# Mutating an antibody Fv against 6-carboxy-5,6,7,8-tetrahydropterin synthase

The target is bacterial 6-carboxy-5,6,7,8-tetrahydropterin synthase: MPWLLKIVDSFGAAHFLRNYRGKCENLHGHNWRVELEVFGDKLDKTGLVLDFKLLKRILKEVLDRLDHRLINEIEPFDKINPSSENIARFIFEEVAGKLPEGVKVHSVTVWESDSACAKYFQE

The starting Fv, numbered sequentially along each chain: VH: EVQLVQSGAEVKKPGASVKVSCKASGYTKTGSYMHWVRQAPGQGLEWIGYIYRYFGTTTYRRKFQGRVTMTADTSTSTVYMELSSLRSEDTAVYYCARIDLNPFSQYLAYWGQGTLVTVSS VL: DVQVTQSPSSLSASVGDRVTITCRSSQSLLNDYGNNALSWYLHKPGKAPQLLIYEASNRASGVPDRFSGSGSGTDFTLTISSLQPEDFATYYCQQYLRKPWTFGQGTKVEIK

Folding the sequences together gives this model.
Amino acid sequence: MPWLLKIVDSFGAAHFLRNYRGKCENLHGHNWRVELEVFGDKLDKTGLVLDFKLLKRILKEVLDRLDHRLINEIEPFDKINPSSENIARFIFEEVAGKLPEGVKVHSVTVWESDSACAKYFQE
Amino acid sequence: EVQLVQSGAEVKKPGASVKVSCKASGYTKTGSYMHWVRQAPGQGLEWIGYIYRYFGTTTYRRKFQGRVTMTADTSTSTVYMELSSLRSEDTAVYYCARIDLNPFSQYLAYWGQGTLVTVSS
Amino acid sequence: DVQVTQSPSSLSASVGDRVTITCRSSQSLLNDYGNNALSWYLHKPGKAPQLLIYEASNRASGVPDRFSGSGSGTDFTLTISSLQPEDFATYYCQQYLRKPWTFGQGTKVEIK
Repeated sequence: MPWLLKIVDSFGAAHFLRNYRGKCENLHGHNWRVELEVFGDKLDKTGLVLDFKLLKRILKEVLDRLDHRLINEIEPFDKINPSSENIARFIFEEVAGKLPEGVKVHSVTVWESDSACAKYFQE
Repeated sequence: EVQLVQSGAEVKKPGASVKVSCKASGYTKTGSYMHWVRQAPGQGLEWIGYIYRYFGTTTYRRKFQGRVTMTADTSTSTVYMELSSLRSEDTAVYYCARIDLNPFSQYLAYWGQGTLVTVSS
Repeated sequence: DVQVTQSPSSLSASVGDRVTITCRSSQSLLNDYGNNALSWYLHKPGKAPQLLIYEASNRASGVPDRFSGSGSGTDFTLTISSLQPEDFATYYCQQYLRKPWTFGQGTKVEIK
């Protein structure tokens, strides 16, 4: 039976959505809350799927690339709209590339406000 | 350790196309970006462009736009660069290269072994 | 486009000599984070380029300490403090501040 590990972090950044009719077409900022869930089915010799310190460091390294930036200027968002959906996928894939063998990303949830989020996940 | 292994040397005639592959392996996997650089005989290094493999987005140096296509197969950790309408001046060693990600730097830390493409009549 | 120009184009030196190669950029390479987006590579025939220096002054992992980089803004220097037989190669600077990324024309270092 597998375990899910969950951590939460945040970053502050600006963005705008190209070809969108409304206020999001204009430059504006969010404090983005990010929830990361990873999956593993094996424990190491200390009884851990993955050390939370390591998991938090991996997520922070990814979020630091966006933090205090205009996301539209960060590749690939110079070509793709930095919607909450695309930001969630970006974080998912970047974290997935940094995880050790045997641990996989289950989901990334990105809250653009207290009431709206996007989740990118693997079934 | 990151390792980039490229497909073998190719000989082509003018007007043909060539497709070079670059397969990544290693501890930190493929990374998100793959760059391509070439060196013609007696010339310096020339940056061609890159692909961000997860979204398939590309940026090409202007002189190659319309002739170069980069694609990625994430299931095999392989990136391809195809150059069409080949001319003799496209004879070069073609390298794939990966940046060493840190939050604020994008320098080319890991390089493939190179693929010689020769364009001759 | 940002252009980088190396000097000299070639040089001859003996083992043990101090070698200095310069790279000048047409625009400042200092980014918003206070880092210079300039790297130095060593390239030998038949081998892939090898990263020596990144961010103008940081030695890459495994690079001998005889290699050092300095400079900021538009003017940069690679120094080899005591040239070894394995150091004959062509050296390139490269800017990675703005696309297209561009390399210097190269400096060929020949051992006398």

Every structure and binding effect described here is a computer prediction, not a measurement.

## Step 1: heavy-chain L101P, F104Q and Q106T

All three mutations lie in CDR-H3. Heavy-chain L101 rests against target R65, while F104 and Q106 only graze target D64 and E75, respectively.

Our model suggests that the trio enhances recognition of the target, so this variant becomes the reference, the design on which further mutations are made and judged. Heavy-chain P101 brushes target K98, Q104 still grazes target D64, and T106 has no lasting contact. The unchanged heavy-chain P103 now lies against target R65. The new proline may restrict the loop to a useful shape, but no single mutation can take the credit.

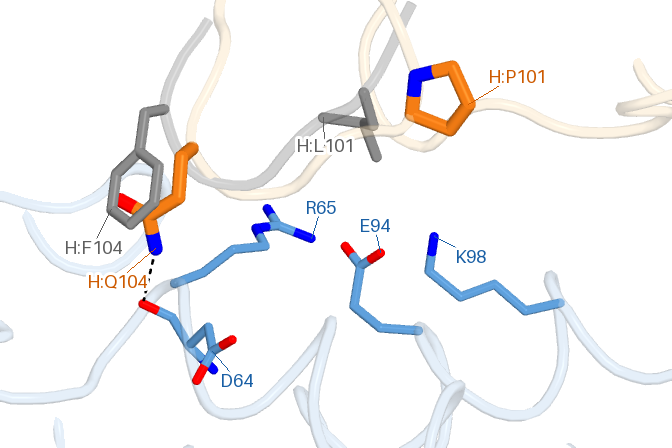
Heavy-chain L101P and F104Q near target D64, R65, E94 and K98, with old side chains gray, new ones orange and target residues blue. These views use one predicted model apiece and draw its polar contacts as dashes; the text follows the consensus of the predictions, so the two can differ.

## Step 2: heavy-chain T57Q

Heavy-chain T57, in CDR-H2, sits against target K79 and I80. Glutamine is also polar, but longer and more flexible.

Adding T57Q should make predicted binding much weaker, and the reference stands. The variant cannot be placed reliably on the target, so its contacts are unknown. Compact, branched threonine may fit a space that glutamine cannot.

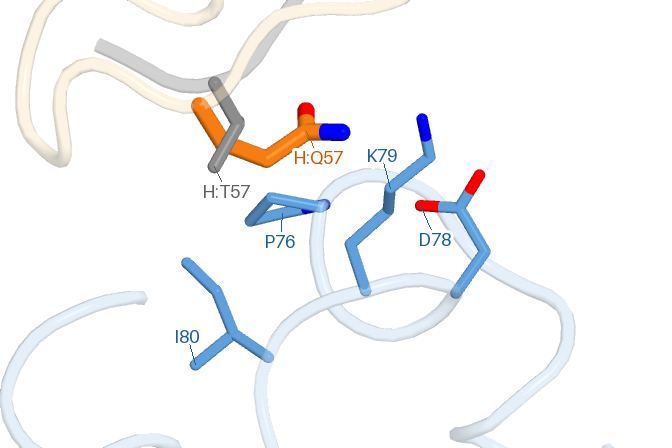
Heavy-chain T57Q with target P76, D78, K79 and I80.

## Step 3: heavy-chain Y50S, Y54H and T57Y

In CDR-H2, Y50 lies against target E75 and hydrogen bonds to it. Heavy-chain Y54 leans on target E93 and makes a backbone hydrogen bond to target R89, while T57 meets target K79 and I80.

According to the structural model, these mutations greatly decrease binding, and none is kept. No trustworthy arrangement of the complex emerges. Shrinking two contacting tyrosines or crowding position 57 could each be responsible.

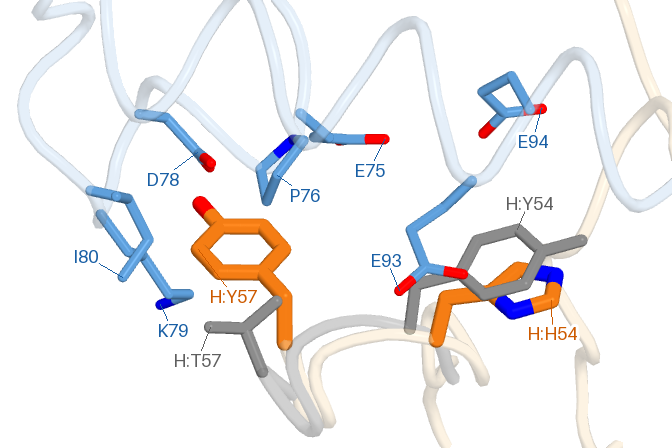
Heavy-chain Y54H and T57Y, overlaid on the reference pose, with target E75, K79, I80, E93 and E94.

## Step 4: heavy-chain Y50H

Here heavy-chain Y50, the partner of target E75, changes alone. Histidine retains a ring and can hydrogen bond.

Introduced into the reference, Y50H produces a large loss in predicted binding and is dropped. The binding geometry is too uncertain to read, but histidine is plausibly too short to meet target E75 as tyrosine does.

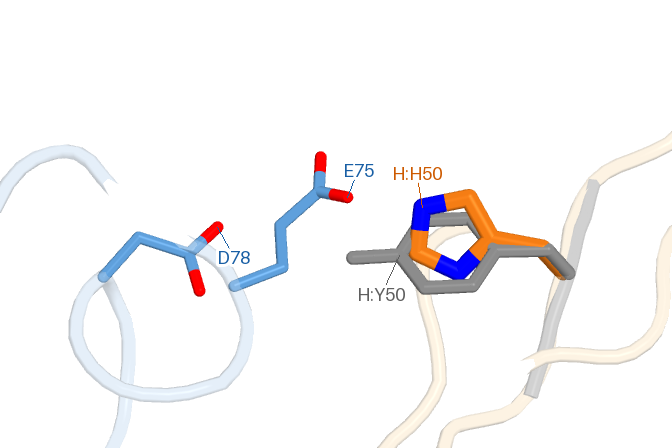
Heavy-chain Y50H, overlaid on the reference pose, with target E75 and D78.

## Step 5: heavy-chain T58N, light-chain D32S and N35I

Heavy-chain T58, in CDR-H2, makes a backbone hydrogen bond to target K79. Light-chain D32 and N35, in CDR-L1, have no regular contact with the target.

Together these mutations probably improve binding, by the model's estimate, and all three enter the reference. Heavy-chain N58 keeps the bond to target K79, which makes sense because a backbone bond needs no particular side chain. Light-chain S32 and I35 form no stable contacts, so the contacts leave the gain unexplained.

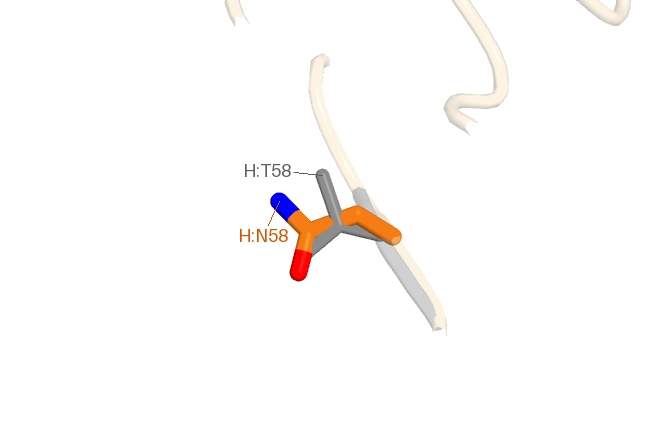
Heavy-chain T58N, with no target residue close enough to be drawn.

## Step 6: heavy-chain D100G

Heavy-chain D100, in CDR-H3, does not consistently touch the target. Glycine removes its charge and frees the backbone.

Our model suggests that D100G has little or no effect on recognition, and the reference keeps aspartate. Glycine makes no lasting contact either, so this side chain seems to contribute little.

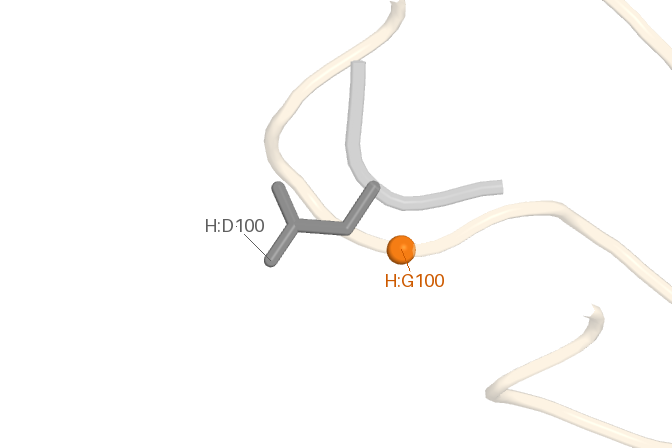
Heavy-chain D100G, with no target residue near enough to show.

## Step 7: heavy-chain Y50R

In the current reference, heavy-chain Y50 rests on target E75, though without the earlier hydrogen bond. Arginine brings a positive charge to this acidic neighbour.

With Y50R, binding is expected to be much weaker, so tyrosine stays. Heavy-chain R50 does form a salt bridge with target E75, but heavy-chain Y52 loses its packing against target E94. A flexible, charged side chain may be a poor substitute for a ring that helps seat CDR-H2. Pairing opposite charges does not guarantee a better interface.

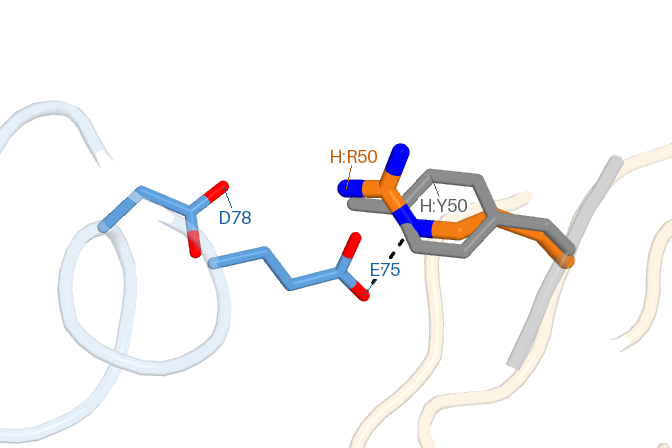
Heavy-chain Y50R with target E75 and D78.

## Step 8: heavy-chain K29Y and F55W, light-chain Y33W

Heavy-chain K29, in CDR-H1, has no stable target contact, whereas F55, in CDR-H2, nestles among target P76, I80, R89 and F90. Light-chain Y33, in CDR-L1, hydrogen bonds to target R69.

According to the structural model, the combination sharply decreases binding, and the reference is unchanged. Heavy-chain Y29 finds no partner, while W55 keeps the old contacts and adds target F77 and N86. Light-chain W33 lacks the hydrogen bond and only skims target D64 and R69. Heavy-chain Y52 and Y54 both stop packing against target E94.

The bulkier ring at heavy-chain 55 may displace its neighbours, although its effect is not isolated. Touching more of the target at one position can accompany a worse fit overall.

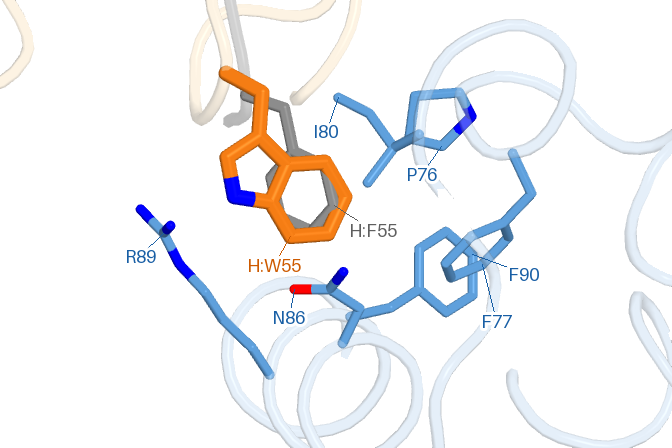
Heavy-chain F55W with target P76, F77, I80, N86, R89 and F90.

## Step 9: heavy-chain S32Y

Heavy-chain S32, in CDR-H1, hydrogen bonds to target E94. Tyrosine also carries a hydroxyl, at the far end of a large ring.

Placed in the reference, S32Y produces a large loss in computed binding and is discarded. The model settles on no dependable complex. The likely explanation is that a small side chain fits beside target E94, whereas tyrosine overshoots or clashes.

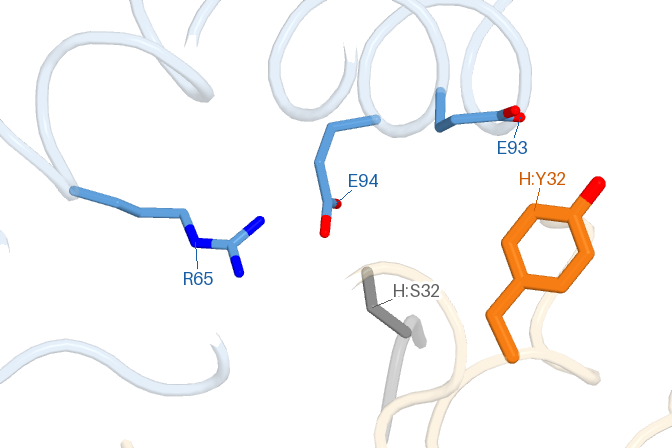
Heavy-chain S32Y, overlaid on the reference pose, with target R65, E93 and E94.

## Step 10: heavy-chain T30Y, S32H and Y54Q

In CDR-H1, T30 lightly touches target G97 and K98, and S32 bonds to target E94. Heavy-chain Y54 lies against target E93 and E94, with its backbone bond to target R89.

This set probably impairs binding severely, according to the prediction, and is not kept. Its contacts cannot be assigned with confidence. Enlarging position 32 echoes step 9, but added bulk at 30 or the missing ring at 54 could also matter.

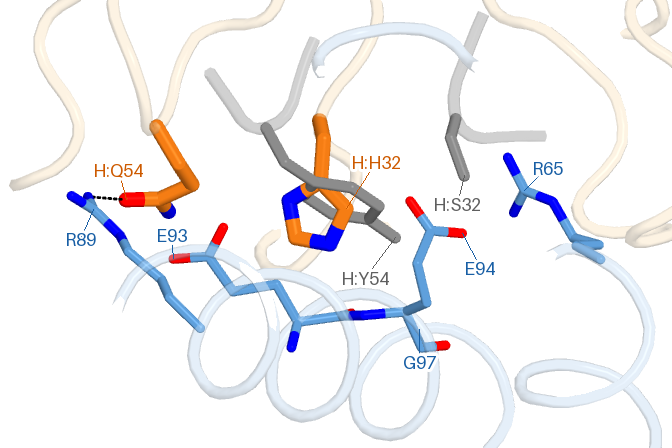
Heavy-chain Y54Q and S32H with target R65, R89, E93, E94 and G97.

## Step 11: heavy-chain Y52R

Heavy-chain Y52, in CDR-H2, presses against target P76, F90 and E94, and hydrogen bonds to that glutamate.

Our model suggests that Y52R strongly hinders recognition, so the reference holds. No reliable placement is found. Arginine could in principle pair with target E94, but it probably cannot replace an aromatic ring against the nonpolar target P76 and F90.

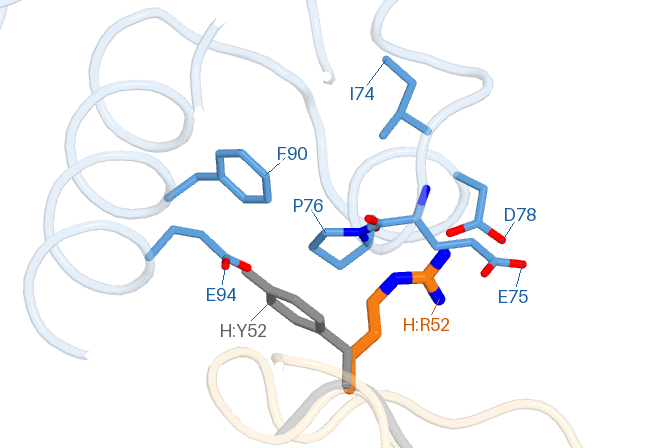
Heavy-chain Y52R, overlaid on the reference pose, with target E75, P76, F90 and E94.

## Step 12: light-chain Y33K

Light-chain Y33 hydrogen bonds to target R69. Lysine replaces its ring with a flexible, positively charged side chain.

Adding Y33K should make predicted binding tighter, and it joins the reference. Light-chain K33 has no persistent target contact, so the contacts do not explain the gain. They do suggest that the bond to target R69 is dispensable.

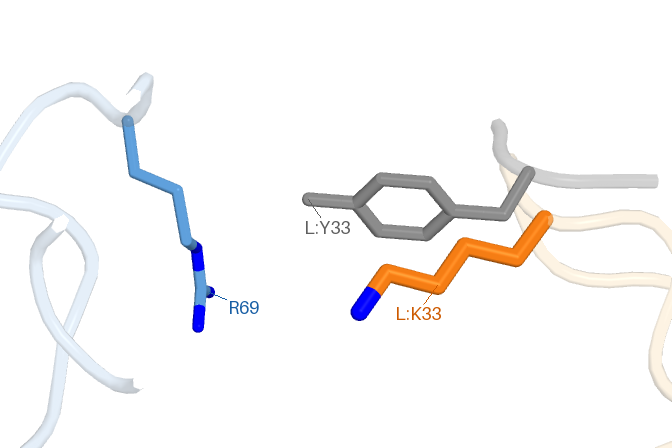
Light-chain Y33K with target R69.

## Step 13: heavy-chain M34L

Heavy-chain M34, in CDR-H1, has no regular target contact. Leucine is similarly hydrophobic, but branched.

According to the structural model, M34L increases binding, and it is carried forward. Leucine does not engage the target either, and heavy-chain Y54 ceases to pack against target E94. Neither observation explains the gain. This position usually faces into an antibody's core, so better support for the loop is one possibility.

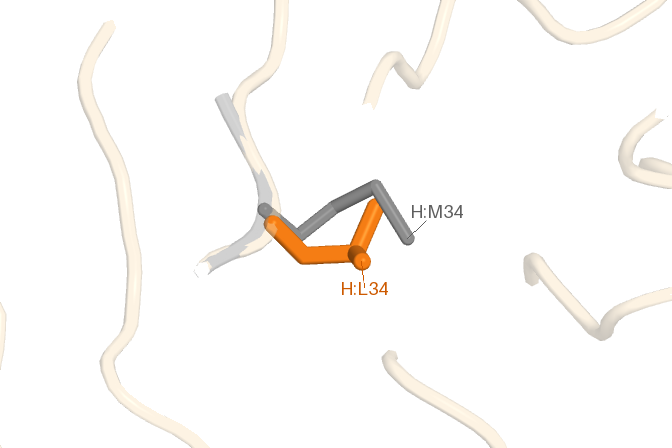
Heavy-chain M34L, with no target residue within drawing range.

## Step 14: heavy-chain Y50A, Y54F and T57G

Heavy-chain Y50 now both rests on and hydrogen bonds to target E75. Heavy-chain Y54 contacts target R89 and E93, and T57 meets target K79 and I80. Each mutation trims a side chain.

Introduced into the reference, they produce a large loss in modelled binding and are set aside. Heavy-chain A50 hardly reaches target E75 and G57 has no lasting contact, while F54 preserves both of tyrosine's interactions.

The antibody also shifts. Heavy-chain Y33 gains packing against target P76, heavy-chain H35 hydrogen bonds to target E75, and light-chain S32 to the backbone of target L70. Meanwhile, heavy-chain S32 and Y33 lose their hydrogen bonds to target E94 and R65, respectively, and heavy-chain Y52 leaves target F90. The truncations at 50 and 57 look the likelier causes, though neither is tested alone.

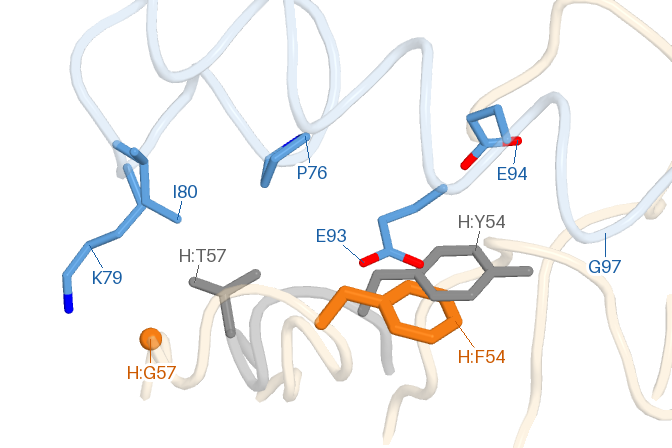
Heavy-chain Y54F and T57G with target P76, K79, I80, E93, E94 and G97.

## The final design

The best design is the reference from step 13: VH: EVQLVQSGAEVKKPGASVKVSCKASGYTKTGSYLHWVRQAPGQGLEWIGYIYRYFGTNTYRRKFQGRVTMTADTSTSTVYMELSSLRSEDTAVYYCARIDPNPQSTYLAYWGQGTLVTVSS VL: DVQVTQSPSSLSASVGDRVTITCRSSQSLLNSKGINALSWYLHKPGKAPQLLIYEASNRASGVPDRFSGSGSGTDFTLTISSLQPEDFATYYCQQYLRKPWTFGQGTKVEIK

It carries heavy-chain M34L, T58N, L101P, F104Q and Q106T, and light-chain D32S, Y33K and N35I. It is predicted to bind far better than the starting Fv, with moderate confidence in the modelled interface.

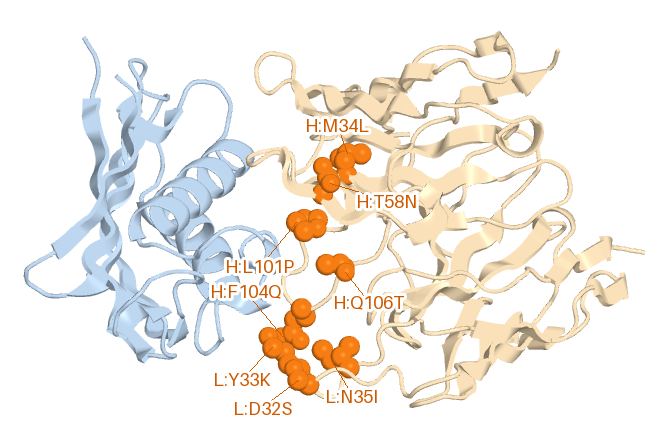
The final complex, with the target pale blue, the binder pale orange and side chains that differ from the start as orange spheres.

## What this target wants from a binder

The predictions favor an aromatic CDR-H2: Y50 against target E75, Y52 across target P76, F90 and E94, Y54 on target E93, and F55 among target P76, I80, R89 and F90. They also favor small side chains at heavy-chain S32, which bonds to target E94, and T57, which meets target K79 and I80. Heavy-chain Y33 and light-chain K99, neither of them varied, also hold target E75, the lysine through a salt bridge. Heavy-chain 58 contributes through its backbone.

The predictions disfavor histidine or arginine at heavy-chain 50, arginine at 52, and larger residues at 32 or 57. Tryptophan at heavy-chain 55 and deep truncations in CDR-H2 are suspect, though tried only in combinations. The predicted gains come from leaving the central side chains intact and varying their surroundings, in CDR-H3, CDR-L1 and supporting positions such as heavy-chain 34.